Scientist: The target is the ribbon-helix-helix protein CopG domain-containing protein from Paracoccaceae.

Target sequence: MQKGSIFLMKKFSVALPDELYDAVTERAALEGINISDVVRDTLAREFAFKPHRTIGEVAMEAIRAGATNQQTLAHVHKLFPDSNASAASIAWYRMTLRKEGEAVPTDREAKVAAKWP

Starting binder: QPPFDFSDLSREDRMEMVEALFELFLEGDPDDDDDIEAVLDELAELTEDDPEMQAMIRALQRMIEERRRRAQ

A model of the two together, with the target as the first chain:
């Protein structure tokens, strides 16, 4: 069973008719994302594929939802059992979000609020 | 976004983290001191054979403890 990485993405090239290329480009501009993101999202939807989330994305989502550092770590380990993330890793993500101005609770506030299921 | 795993960090990365933690302590919200301390504790375990970094970590740990004491 392969560890660790977000599973290295495979790349290929495909030629698109002009009208399709323009439509994809217009969608990317409207959504503020890259052209490759539009294509990837469209293919994932067509094949009912749910992309893997990273450890960081999962951790930050839990922090925003009111999880303590320990609750976030347990959640991360459940989804990524081979991860070497620690409570300190989660603390770093929390501080990063707060430094960037997000209104996420401190670990102490999360313990008091007890919002995480 | 690369996964953040303390065990994979180089010495250079760890030093950058210690420096960022000093900045966060000095210019940040004291309510974050518990998280700063948690990160420092992990870094201290990973750098047992690096006296310079140990000295920096211990200095910041003492500063957090002093701030906590004064707030009582």
């Amino acid at each position: 069973m392969q560890k660790g990485s977000i599973f290295l993405m495979k790349k290929f090239s495909v030629a698109l008719p002009d009208e399709l290329y323009d439509a994809v480009t217009e969608r990317a501009a409207l959504e503020g994302i890259n052209i490759s993101d539009v294509v990837r999202d469209t293919l994932a939807r067509e094949f009912a594929f749910k992309p893997h989330r990273t450890i960081g994305e999962v951790a930050m989502e839990a922090i925003r939802a009111g999880a303590t550092n320990q609750q976030t770590l347990a959640h991360v380990h459940k989804l990524f059992p081979d991860s070497n993330a620690s409570a300190a890793s989660i603390a770093w993500y929390r501080m990063t979000l707060r430094k960037e101005g997000e209104a996420v609770p401190t670990d102490r506030e999360a313990k008091v609020a007890a919002k995480w299921p | 976004q690369p996964p953040f795993d303390f065990s994979d960090l180089s010495r250079e990365d760890r030093m950058e983290m210690v420096e960022a933690l000093f900045e966060l302590f000095l210019e940040g919200d004291p309510d974050d001191d518990d998280d700063i301390e948690a990160v420092l504790d992990e870094l201290a375990e990973l750098t047992e054979d690096d006296p310079e970094m140990q000295a920096m970590i211990r200095a910041l740990q003492r500063m957090i403890e002093e701030r906590r004491r004064r707030a009582q």

All structures and binding effects here are model predictions, so experiments might show otherwise.

Does the binder gain or lose affinity with P3Y and M17W?

Colleague: It is predicted to lose a great deal. The binder's Pro3 has no steady contact, while its Met17, in the first helix, rests against the target's Trp92. The mutant has no reliable bound pose. Tryptophan may be too bulky there, but either swap could be responsible.

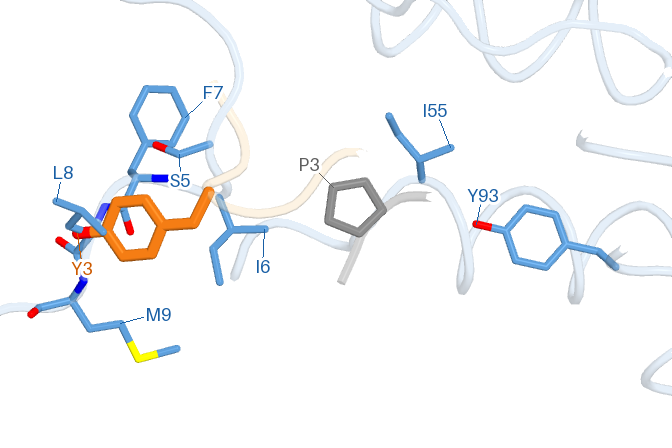
P3Y laid onto the earlier pose near the target's Ile55 and Tyr93, with the old side chain gray, the new one orange and target residues blue. Dashes in these pictures mark polar contacts in a single prediction; the description keeps to bonds found in a majority of the models.

Scientist: Does binding survive M17F with D35N?

Colleague: No, predicted binding weakens sharply, again without a dependable pose. Asp35, in the binder's second helix, forms a salt bridge with the target's Arg94, hydrogen-bonds to Asn69 and touches Ala91 and Met95. Asparagine lacks the charge for that bridge, though the aromatic ring at 17 may also contribute.

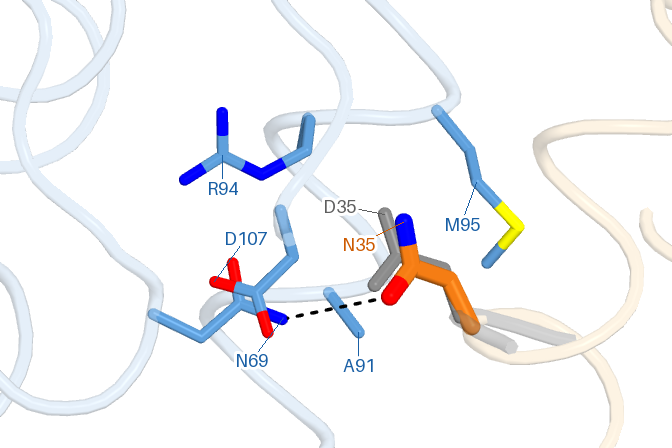
D35N among the target's Asn69, Ala91, Arg94 and Met95.

Scientist: Are D31S and D32L favourable together?

Colleague: No, they are predicted to be unfavourable. Ser31 removes a negative charge near the target's Glu109 and hydrogen-bonds to its Arg98. Leu32 still lies against Arg98 but cannot keep aspartate's salt bridge. The binder's Asp29 and Asp35 lose their bridges too, suggesting that this acidic stretch works as a unit.

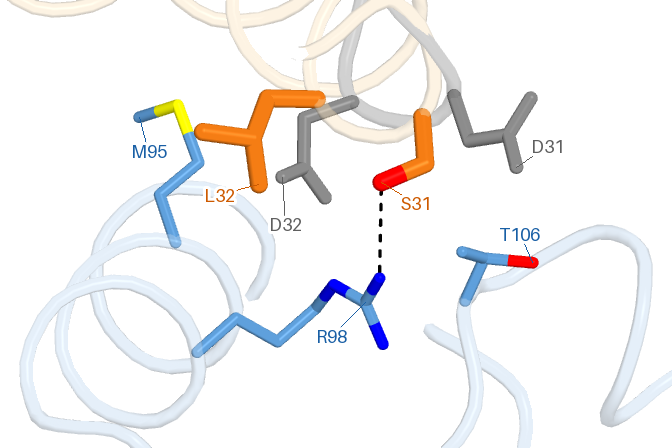
D31S and D32L near the target's Arg98 and Thr106.

Scientist: Do D34K and I36V make a better or worse binder?

Colleague: A worse one, by prediction. Lys34 gives up aspartate's salt bridge to the target's Arg108 and finds no steady partner, while the smaller Val36 still touches Met95. The binder's Asp31 picks up Arg108, apparently without compensating. Reversing the charge beside an arginine is the likelier cause.

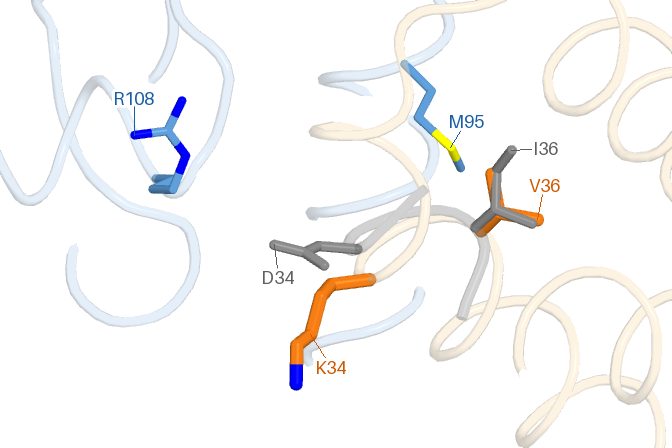
D34K and I36V with the target's Arg108 and Met95.

Scientist: Does affinity rise or fall with D35P alone?

Colleague: Predicted affinity falls steeply, and no trustworthy pose emerges. Proline cannot reproduce aspartate's polar links to the target's Arg94 and Asn69, and it tends to disrupt helices. Position 35 matters, though its chemistry and its backbone shape could both be involved.

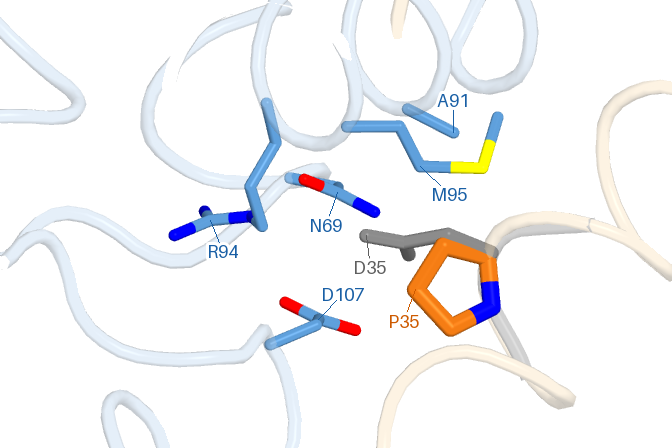
D35P laid onto the earlier pose near the target's Asn69 and Arg94.

Scientist: Does binding stay intact with A20E?

Colleague: Yes, and it is predicted to improve. Ala20, in the binder's first helix, only grazes the target's Trp92. Glutamate is long enough to lie against that ring and form a salt bridge with Lys99, so both its reach and its charge plausibly help. This mutant becomes the template.

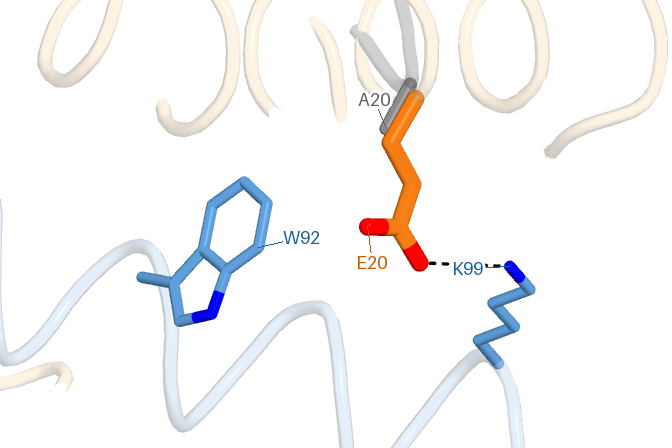
A20E beside the target's Trp92 and Lys99.

Scientist: Is F6V a favourable swap?

Colleague: No, the prediction is unfavourable. Phe6, in the binder's opening loop, covers the target's Ala88 and Ser89, whereas valine just brushes Ser89. The binder's Val39 gains contact with Ala88, but these small target residues seem to need a larger side chain over them. The template stays.

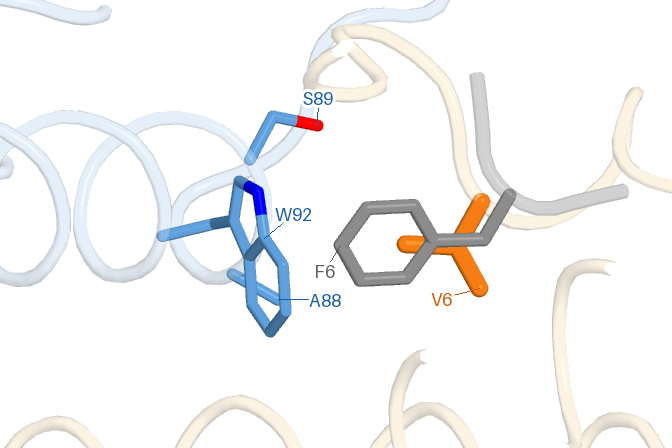
F6V near the target's Ala88, Ser89 and Trp92.

Scientist: Is the binder better or worse with F4A and A38L?

Colleague: Better, as modelled. Ala38, in the second helix, hardly reaches the target, while leucine settles onto its Ala87, Ala88 and Ala91, a good nonpolar match. Ala4 gives up phenylalanine's contact with Tyr93 but keeps Ile55, Ala85 and a backbone hydrogen bond to Ser89. The binder's Pro2 also meets the target's Trp92. Neither swap can take sole credit, and both enter the template.

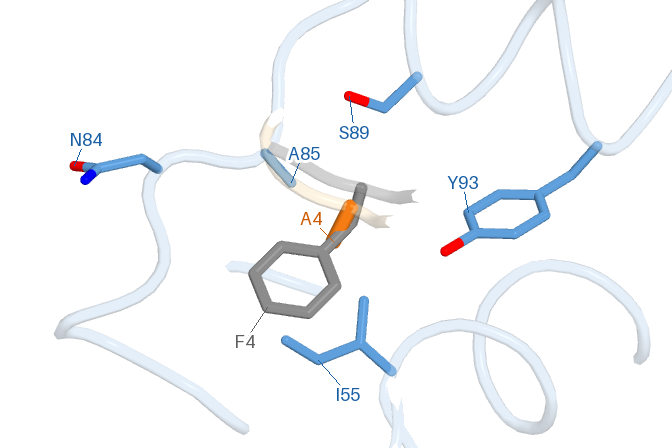
F4A near the target's Ile55, Ala85, Ser89 and Tyr93.

Scientist: Is affinity gained or lost with A4L and D29E?

Colleague: Lost, according to the prediction. Leu4 trades the target's Ala85 for Tyr93 and keeps the backbone bond. Asp29, in the loop before the second helix, forms a salt bridge with the target's Arg98, which Glu29 scarcely touches. Since the charge is unchanged, its placement may be what counts. New bridges from the binder's Glu23 and Asp31 do not make up the difference.

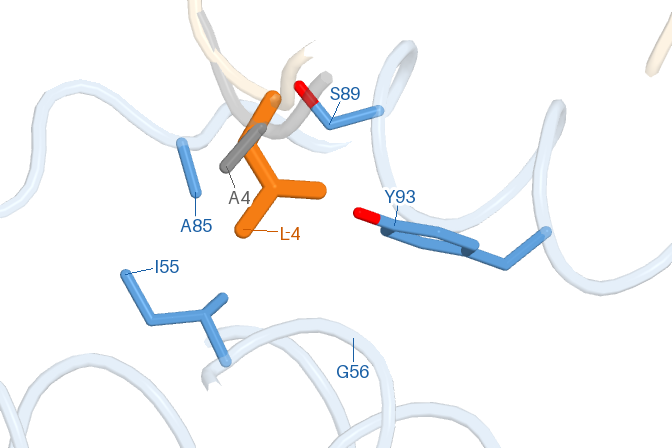
A4L near the target's Ile55, Ala85, Ser89 and Tyr93.

Scientist: Does binding survive D29Y and E42M?

Colleague: No, it is predicted to weaken greatly. Tyr29 loses the bridge to the target's Arg98. Met42, in the second helix, keeps glutamate's contact with the target's Ala88 but drops its hydrogen bond to Ser86. Both swaps remove a polar link, and their effects cannot be separated.

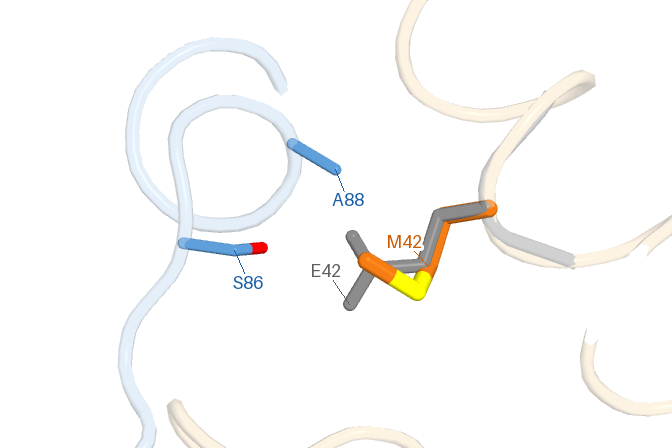
E42M beside the target's Ser86 and Ala88.

Scientist: Would L21M with E42H be favourable?

Colleague: No, unfavourable in the model. Met21 touches the target's Trp92 and Met95, as leucine does. His42 stays on Ala88 but, like methionine, misses the hydrogen bond to Ser86. That recurring loss suggests glutamate suits this spot, although Met21 might also fit less snugly.

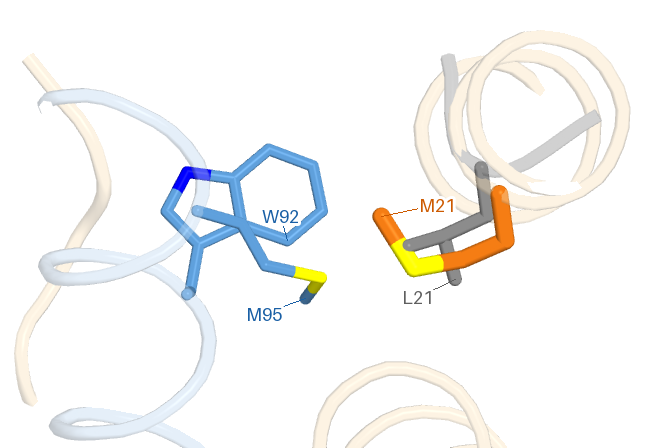
L21M against the target's Trp92 and Met95.

Scientist: Do E20L and L21D leave a better or worse binder?

Colleague: The predicted binder is worse. Leu20 still lies against the target's Trp92 and Lys99, but without the salt bridge. Asp21 nearly loses touch with Trp92 and Met95, nonpolar side chains that should suit leucine better than a short, charged residue. The template keeps Glu20 and Leu21.

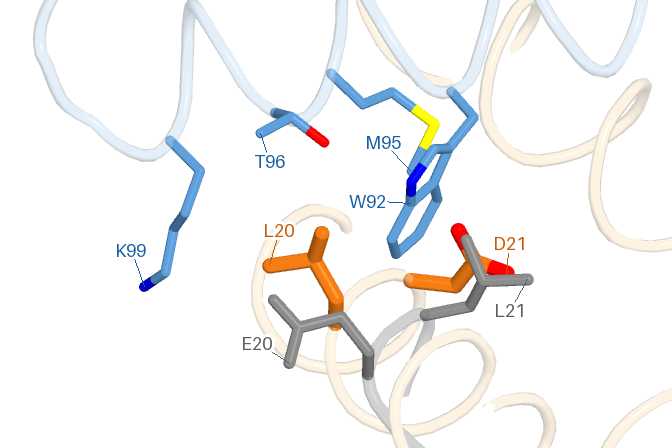
E20L and L21D near the target's Trp92, Met95 and Lys99.

Scientist: Do D34M and I36F add or cost affinity?

Colleague: They are predicted to cost a lot. Met34, like lysine before it, loses the bridge to the target's Arg108. Phe36 keeps contact with Met95, but the binder's Leu24 loses its own. The larger ring may crowd that cluster, which could explain a bigger drop than in the mutant carrying Val36.

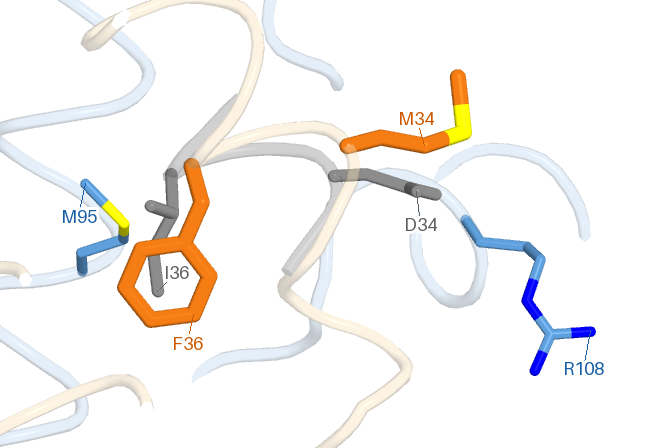
D34M and I36F with the target's Arg108 and Met95.

Scientist: Does binding hold up with P2D and E23R?

Colleague: Yes, and predicted binding improves. Near the binder's tip, Pro2 rests on the target's Trp92. Asp2 instead lies against Tyr93 and hydrogen-bonds to it, while the binder's Pro3 takes over Trp92. Position 23, in the first helix, has no steady contact before or after. The contacts point toward Asp2, but an indirect effect of Arg23 remains possible. Both join the template.

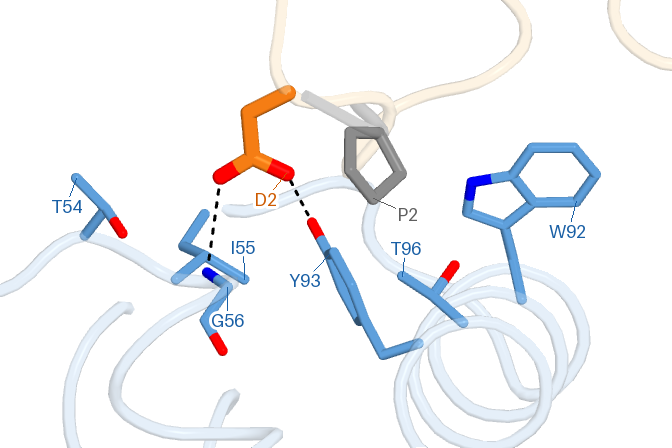
P2D near the target's Ile55, Trp92 and Tyr93.

Scientist: Are E12A and A59R favourable?

Colleague: They are predicted to be neutral. These positions, in the binder's first and third helices, make no steady target contact with either the old or new side chains, which fits the lack of effect. Neither swap is kept.

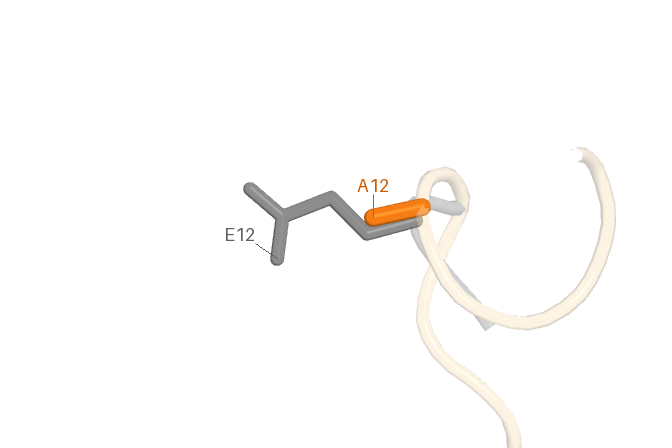
E12A, with no target residue close enough to be drawn.

Scientist: Do L24I and R70A make the binder better or worse?

Colleague: Neither; predicted binding stays comparable. Ile24 keeps leucine's contact with the target's Met95 and lets go of Lys99, apparently at little cost. Position 70, in the third helix, has no steady contact either way. The template is unchanged.

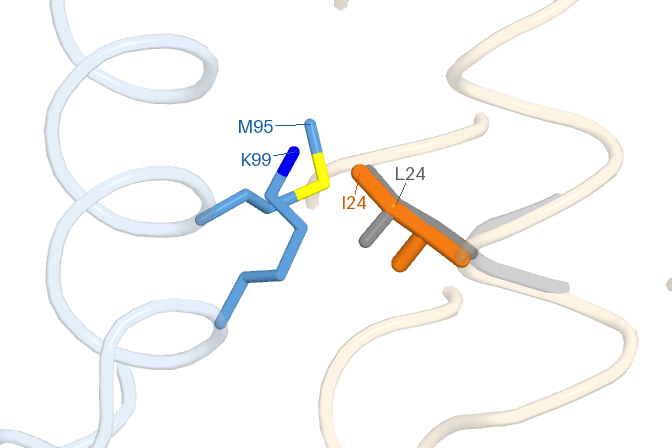
L24I beside the target's Met95 and Lys99.

Scientist: Which design comes out best overall?

Colleague: The template carrying P2D, F4A, A20E, E23R and A38L. It is predicted to bind far better than the starting design, with a confidently modelled interface.

Final binder: QDPADFSDLSREDRMEMVEELFRLFLEGDPDDDDDIELVLDELAELTEDDPEMQAMIRALQRMIEERRRRAQ

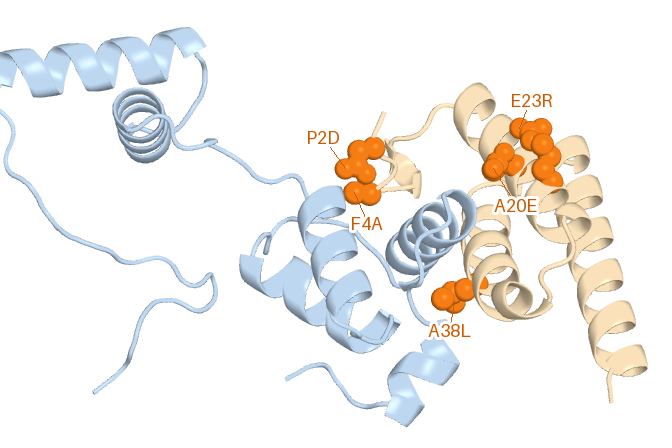
The final complex, with the target pale blue, the binder pale orange and side chains that differ from the start as orange spheres.

Scientist: So what does this target want from a binder?

Colleague: The predictions favour nonpolar cover for the target's helix from Ala87 to Met95, with acidic residues alongside. The binder's Met17, Leu21, Leu24, Ile36 and Val39 gather around the target's Trp92 and Met95, while the larger side chains of Phe6 and Leu38 cover its small residues around Ala88. Glutamate suits position 20, where it lies on Trp92, although its bridge to Lys99 is absent from the final model.

The favoured aspartates are the binder's 29 and 32 for the target's Arg98, 34 for Arg108, and 35 for Arg94 and Asn69. Hydrogen bonds from the binder's Glu42 to Ser86, Asp2 to Tyr93 and Asp5 to Asn84 secure the edges, and alanine suffices at 4, where the backbone does the hydrogen bonding.

The predictions argue against proline at 35 and shrinking Phe6. Less certainly, because those swaps come in pairs, they discourage replacing the salt-bridging aspartates or Glu42, placing a charge at 21, and putting aromatic rings at 17 or 36.